Side-chain preferences of a nanobody against thiamine diphosphokinase

The starting design is a 121-residue nanobody that sits with all three complementarity-determining regions (CDRs) against a surface of strands and loops on thiamine diphosphokinase from Peptococcaceae. None of the binders described here has been made or assayed; their structures and binding effects are all computed.

Target sequence: MRCVIFANGEINNYNHHKKYLKDSDYIICVDGGARHAEALKIIPQMLIGDFDSIAESTLEKFLSAGSQVKRYPPEKDQVDTELAIIEAIKLKPEQILLMGVLGDRLDHTLANIQLLVIPAAKEIECCIISDCHMISLIMPEHTAVIEGKPGDLLSLLPLTQTVQGVNSYGLKWNLHDSVFTFNQPLGISNVLQGESAWVKIKAGIMLLIKVFEPDI

Starting design: QVQLVESGGGLVQAGGSLRLSCAASGFIFSDYNMYWYRQAPGKEREWVAAIGSLFGWIRYADSVKGRFTISRDNAKNTVYLQMNSLKPEDTAVYYCNVRVYYRGQPEEEYWGQGTQVTVSA

Co-folded model of the target and the binder:
Amino acid sequence: MRCVIFANGEINNYNHHKKYLKDSDYIICVDGGARHAEALKIIPQMLIGDFDSIAESTLEKFLSAGSQVKRYPPEKDQVDTELAIIEAIKLKPEQILLMGVLGDRLDHTLANIQLLVIPAAKEIECCIISDCHMISLIMPEHTAVIEGKPGDLLSLLPLTQTVQGVNSYGLKWNLHDSVFTFNQPLGISNVLQGESAWVKIKAGIMLLIKVFEPDI
Amino acid sequence: QVQLVESGGGLVQAGGSLRLSCAASGFIFSDYNMYWYRQAPGKEREWVAAIGSLFGWIRYADSVKGRFTISRDNAKNTVYLQMNSLKPEDTAVYYCNVRVYYRGQPEEEYWGQGTQVTVSA
Repeated sequence: MRCVIFANGEINNYNHHKKYLKDSDYIICVDGGARHAEALKIIPQMLIGDFDSIAESTLEKFLSAGSQVKRYPPEKDQVDTELAIIEAIKLKPEQILLMGVLGDRLDHTLANIQLLVIPAAKEIECCIISDCHMISLIMPEHTAVIEGKPGDLLSLLPLTQTVQGVNSYGLKWNLHDSVFTFNQPLGISNVLQGESAWVKIKAGIMLLIKVFEPDI
Repeated sequence: QVQLVESGGGLVQAGGSLRLSCAASGFIFSDYNMYWYRQAPGKEREWVAAIGSLFGWIRYADSVKGRFTISRDNAKNTVYLQMNSLKPEDTAVYYCNVRVYYRGQPEEEYWGQGTQVTVSA
């Protein structure tokens, strides 16, 4: 199964996000993230949070449609996303997809990106989809396969002090047993050469960011 | 109805190679993770490899890392297992696997019939 989490951040292109949604998805909304399910005309399976920022009519509508509610004491926004990830993991999903987790507050955005480590440490495929980006992690336990078109932009950034044994194929600037350090962003604005590429690492944690072209 | 049909098994000498294929039908292949498992005589079925549908995450059991390569062709609804540097310990029936979830229905796990791989010393 796949879990999709809508958090309280902004979504400005619902048509883009809709392309990544399936009728089979288990939908979890965190607080005001319920507005995204409402805008997409989706009944979530679970609502999580303190519900200070959700309209009472929206909450009642989803409860009447059969949504489960898990109420928690008020916490910081990035902690609410963490609770949703923890609840999703209890369902033993094969994949977790995060939406509405990036925003104009950089501290929340950075915190939500760091939360990707939680499902990755449990070998669950997880990424963030935003209006303009797809964000995921590369761990030593797996190979990342990136699909797209020739010319698609992507960046590789270390999340640990070092990332060792970086190897790739199918990129304009391929990597051959390279070492990335946190203070030297060597992987910025790399490019797909064909329709696919792969990247793997031997040690550390690498952030993968793929850029989307906006569409309808 | 979901169907998984494995092929490409056989007898091979130690150090040799085989390529397994699994043809899938009855579901939207590109939407789901695909798995390879194996079962040696008298042992429990064990996971071998996985390939993601969303971002192409590829994972291997420790016993096959560096020797086996999983891949998929979404245009042909087929998942592959390239097995190199085969050892007698790799002798097993190899199974293709998918977990299909539809809203309002329980998740269902599907298996192929299996294909025999025998590695002689």

Residues are numbered sequentially along each chain, without an antibody scheme. CDR1 meets target K22, E94 and Q95. CDR2 lies across target E125, C127 and M134 and pairs its backbone with target T143 and V145, while CDR3 reaches target M1, S24 and E94. Each mutant is made from the running best, which is initially the starting design.

Calculations indicate that N33->Y, in CDR1, favors complex formation with the target. The asparagine packs against target Q95 and hydrogen-bonds to it, whereas the tyrosine rests on target E94 and hydrogen-bonds to target E125. Binder S53 and F55 lose hydrogen bonds, but a ring that both covers surface and carries a donor toward a carboxylate seems to repay that cost. The mutation is carried forward.

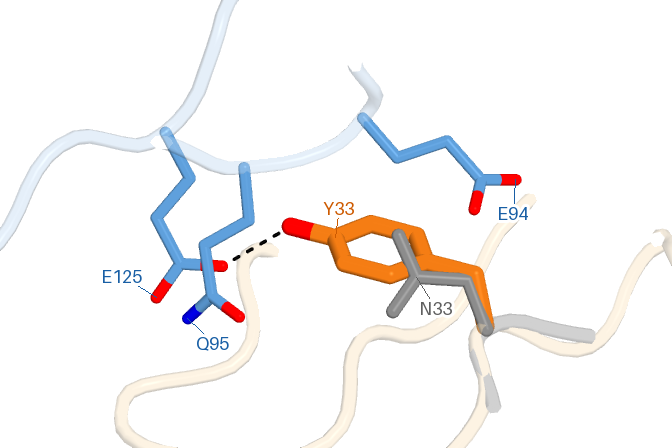
N33->Y, with the old side chain in gray, the new one in orange, and target E94, Q95 and E125 in blue. Here and below, any dashes link polar atoms that lie close in one sampled model; some don't hold up in repeat predictions, and the text doesn't count them.

In comparison to the running best, the binder carrying Y33->E shows a large loss of predicted affinity. No reliable bound arrangement emerges, so new contacts cannot be assigned. A likely cause is that the ring gives way to a negative charge beside target E94 and E125, both acidic.

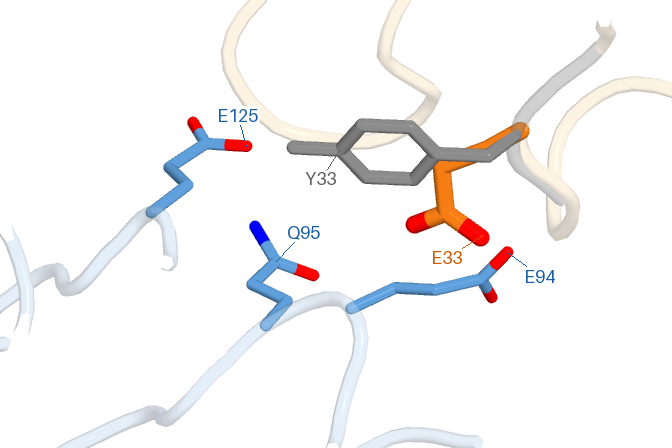
Y33->E laid onto the earlier design's pose, with target E94, Q95 and E125.

For the Y32->F mutant, the computed strength of binding grows greatly. This CDR1 tyrosine only grazes target S24, while phenylalanine packs against it. Binder D31 gains a hydrogen bond to target S24, binder L54 a backbone hydrogen bond to target Q95, and binder Y101 contact with target Y26, although binder W57 leaves target E123. Removing the hydroxyl may let the loop settle closer. F32 is retained.

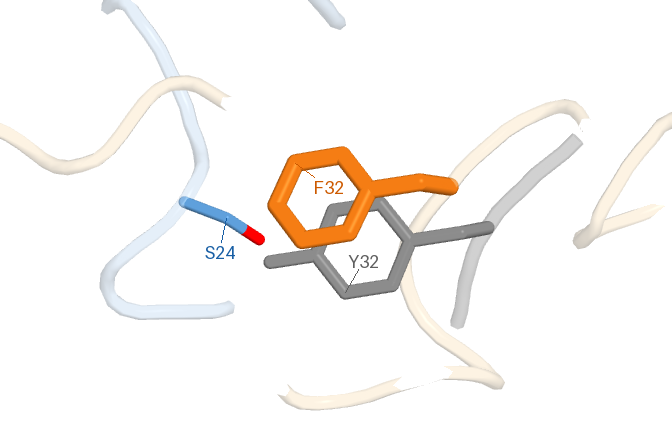
Y32->F beside target S24.

When R99->K is put into CDR3, predicted affinity for the target holds. Arginine lies against target E94 and forms a salt bridge with it, while the shorter lysine scarcely reaches it. The bridge may contribute little, or a nearby positive charge may suffice. The running best keeps R99.

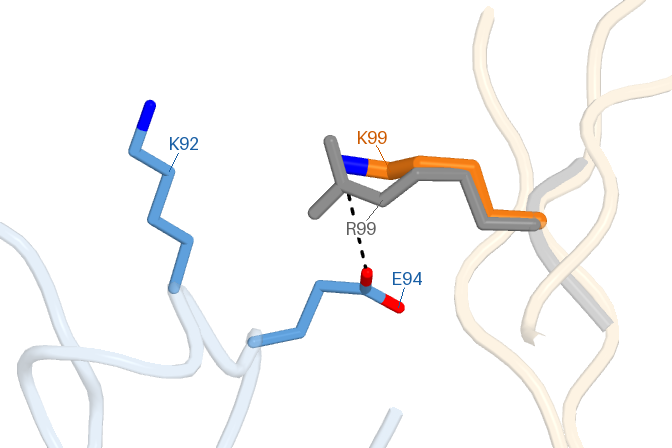
R99->K with target K92 and E94.

Calculations indicate that W57->K, in CDR2, disfavors complex formation. Tryptophan covers target A120, I124, E125, M139 and H142. Lysine retains the packing with E125 and H142 and makes backbone-mediated hydrogen bonds with target E125 and L137. Lost packing is one possible cause, and the cost of confining a long, charged side chain here is another. The mutation is not kept.

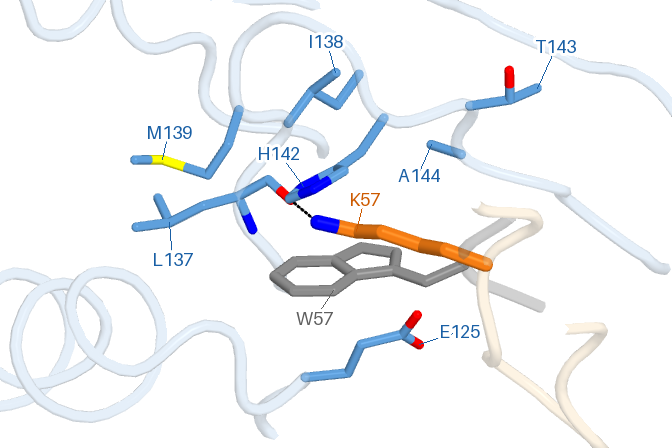
W57->K among target E125, L137, M139 and H142.

Relative to the running best, the binder carrying D31->G shows a severe loss of modelled affinity. In CDR1, the aspartate forms a salt bridge with target K22 and a hydrogen bond with target S24; the glycine mutant cannot be placed on the target with confidence. Glycine offers no side chain for either partner and may also loosen the loop. D31 stays.

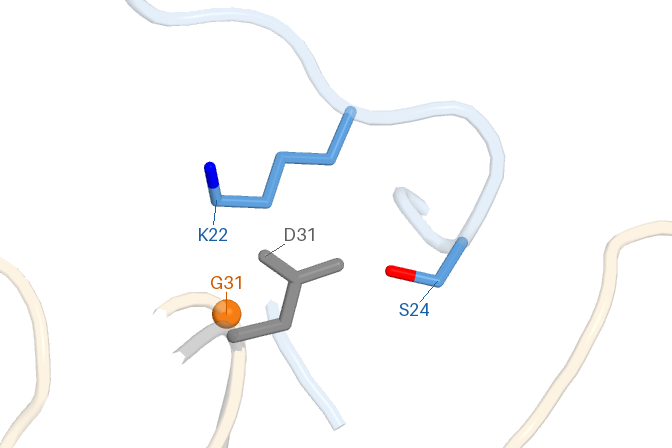
D31->G with target K22 and S24.

For the F55->L mutant, the predicted strength of binding persists. Both side chains extend from CDR2 onto target C127 and M134, and binder Y102 gains contact with target D23. This nonpolar patch on the target's strands appears to accept an aliphatic group as readily as a ring. The running best is unchanged.

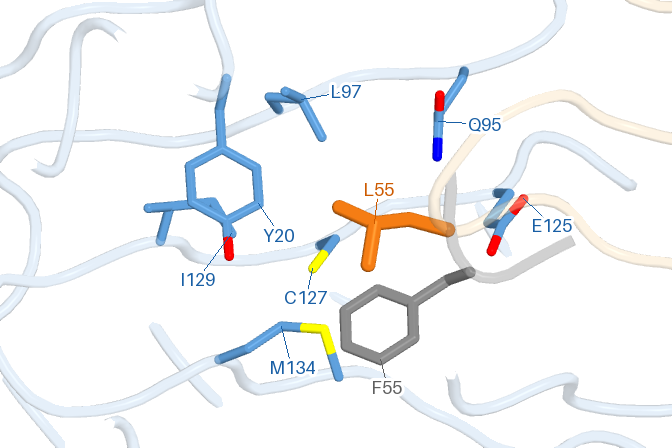
F55->L with target residues including L97, C127, I129 and M134.

When Y102->I is introduced into CDR3, computed affinity stays about level. Tyrosine leans on target S24, whereas isoleucine finds no lasting partner. Binder G56 meanwhile gains a backbone hydrogen bond with target V145, so the lost contact may be either minor or compensated. Y102 remains.

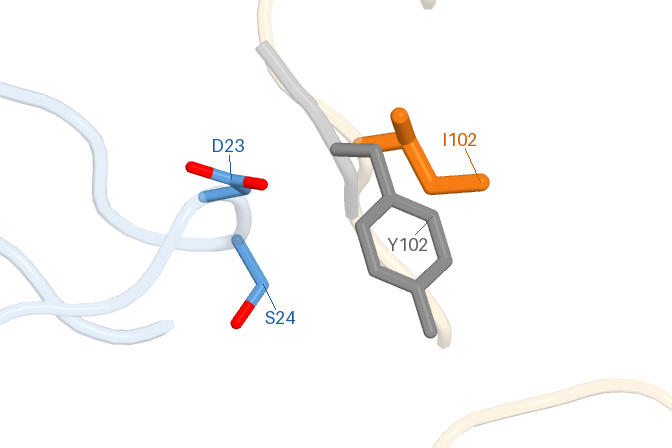
Y102->I near target D23 and S24.

According to the calculations, R103->D disfavors complex formation. This CDR3 arginine lies along target D23, D25, I27 and Q45, holding D23 through both a salt bridge and a backbone hydrogen bond. Aspartate contacts only Q45, to which it hydrogen-bonds. A short, negative side chain probably suits this acidic loop poorly, and new contacts in CDR1 do not make up the difference. R103 is kept.

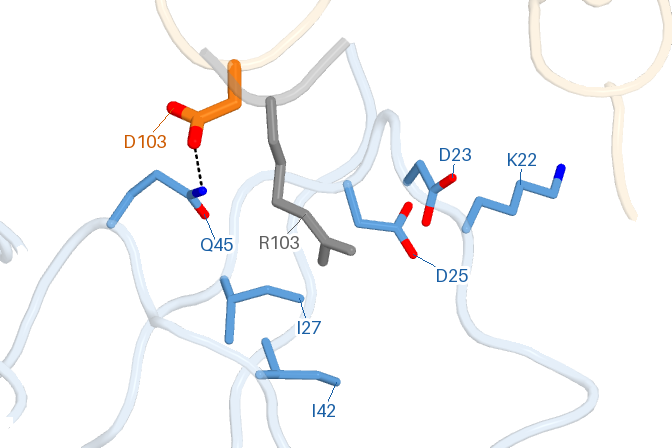
R103->D with target D23, D25, I27 and Q45.

Compared with the running best, the binder carrying I58->F shows a loss of predicted affinity. Isoleucine rests on target V145 while its backbone pairs with target T143. Phenylalanine loses that pairing and merely brushes target E141 and V145, and binder W57 parts from target A120. The bulkier ring may push this stretch of CDR2 out of position, and it is not adopted.

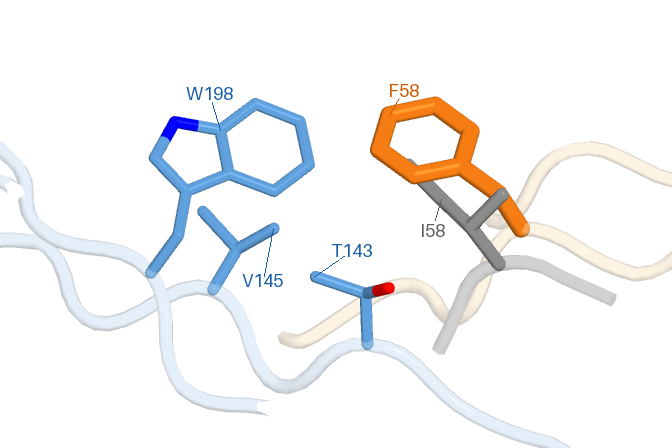
I58->F with target T143, V145 and W198.

For the L54->E mutant, the modelled strength of binding grows. Glutamate preserves this CDR2 position's packing against target Y20 and its backbone hydrogen bond to target Q95, and adds a salt bridge with target K22. The backbone of binder F55 also bonds to Q95. Adding a complementary charge without giving up existing contacts plausibly explains the gain, and E54 enters the running best.

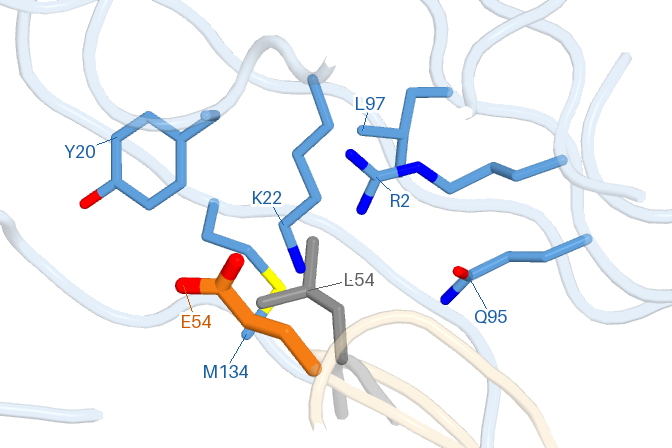
L54->E with target R2, Y20, K22 and Q95.

When Y33->G is put into the binder, predicted affinity falls sharply. The ring's packing against target E94 dwindles to a marginal contact. CDR2 also rearranges its contacts: binder E54 gains a salt bridge with target R2, while binder W57 leaves target A120 and I124. Since glycine brings no charge, the result suggests that the tyrosine is valuable in itself. Y33 stays.

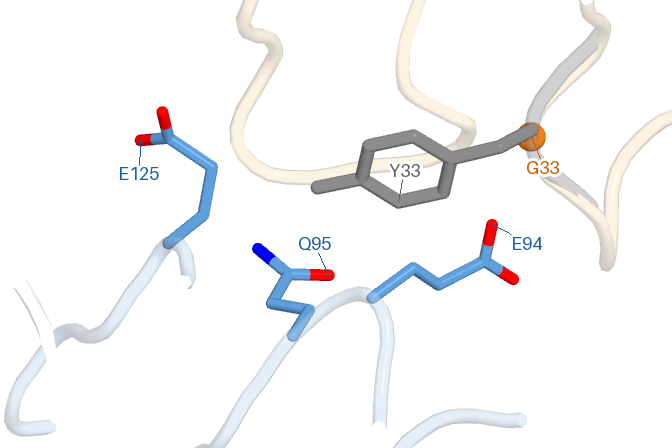
Y33->G with target E94, Q95 and E125.

Calculations indicate that F32->Y, which restores the starting residue, strongly disfavors complex formation. Either ring contacts target S24, but with tyrosine that serine loses its hydrogen bond with binder D31 and its packing with binder Y102. The hydroxyl thus seems to act by disturbing neighboring contacts. The running best keeps F32.

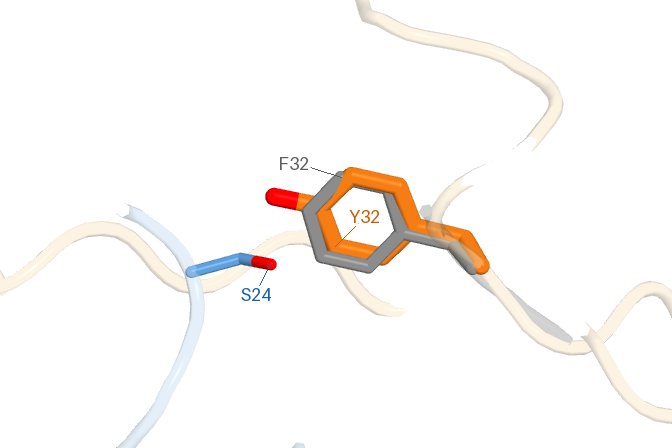
F32->Y beside target S24.

In comparison to the running best, the binder carrying W57->G shows a gain in predicted affinity. Glycine gives up all of the tryptophan's packing and its hydrogen bond to the backbone of target L137. In exchange, its backbone bonds to target E125, and binder F55 reaches target L97. Lost packing alone is therefore unlikely to explain the lysine result, and the E125 bond, which lysine also makes, cannot alone explain this one. Having no side chain may let CDR2 seat more comfortably. G57 is carried forward.

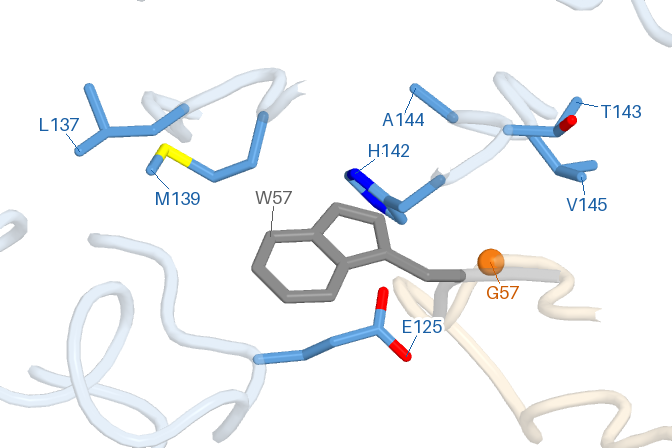
W57->G among target E125, L137, M139 and H142.

For the Y33->H mutant, the computed strength of binding shrinks greatly. Tyrosine here lies against target E94, Q95 and E125 and hydrogen-bonds to E125, while the histidine mutant has no dependable placement. Aromatic character alone appears insufficient, perhaps because the smaller, more polar ring cannot span the same residues. The mutation is set aside.

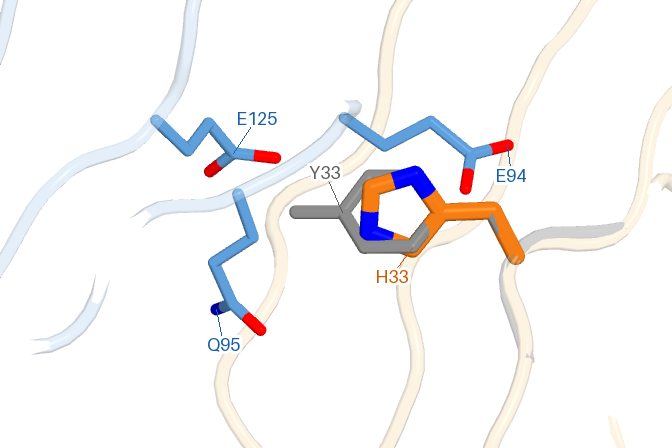
Y33->H laid onto the earlier design's pose, with target E94, Q95 and E125.

When F32->Y is put into the binder that now carries G57, predicted affinity falls. The ring still meets target S24, but binder D31 and Y102 both lose their hold on that serine, and a new contact between binder R59 and target E123 does not compensate. The preference for phenylalanine survives the change in CDR2, and F32 remains.

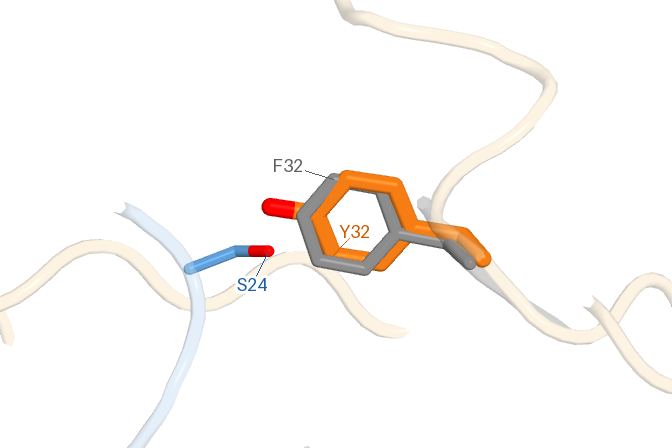
F32->Y shown with target S24.

Calculations indicate that Y33->E, made in this same background, strongly disfavors complex formation. The tyrosine's contacts with target E94, Q95 and E125 give way to a complex too uncertain to interpret. Loss of the ring together with charge repulsion is again the likely explanation, and Y33 is retained.

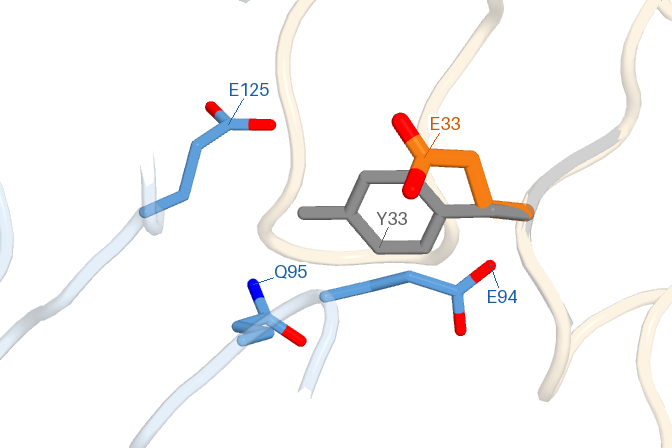
Y33->E superimposed on the earlier design's pose, beside target E94, Q95 and E125.

The best design overall carries Y32->F/N33->Y/L54->E/W57->G. Its interface is modelled with confidence, and it is predicted to bind far better than the starting design.

Final design: QVQLVESGGGLVQAGGSLRLSCAASGFIFSDFYMYWYRQAPGKEREWVAAIGSEFGGIRYADSVKGRFTISRDNAKNTVYLQMNSLKPEDTAVYYCNVRVYYRGQPEEEYWGQGTQVTVSA

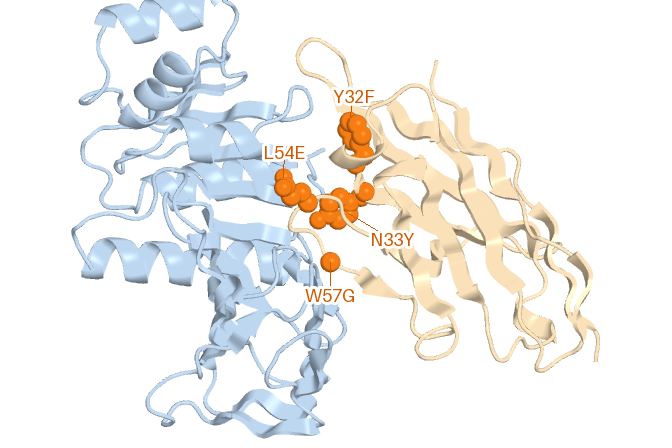
The whole final complex, with the target in pale blue, the binder in pale orange, and the side chains that differ from the start as orange spheres.

The predictions favor a binder anchored through CDR1, where the largest effects arise. Position 31 is best served by aspartate facing target K22 and S24, and position 32 by phenylalanine, without a hydroxyl. Position 33 calls for tyrosine spanning target E94, Q95 and E125; asparagine fares worse there, and glutamate, glycine and histidine far worse.

In CDR2, the predictions favor glutamate at 54, near the target's basic K22 and R2, although no salt bridge from it persists in the final model. They also favor a hydrophobic side chain at 55, glycine over tryptophan or lysine at 57, and isoleucine over phenylalanine at 58, where the backbone pairs with target T143. In CDR3, arginine at 103 suits the target's acidic D23 and D25, while 99 tolerates lysine and 102 isoleucine. The changes to avoid are those that place negative charge beside the target's acidic residues, strip the side chains from binder positions 31 and 33, or add bulk that disrupts backbone pairing.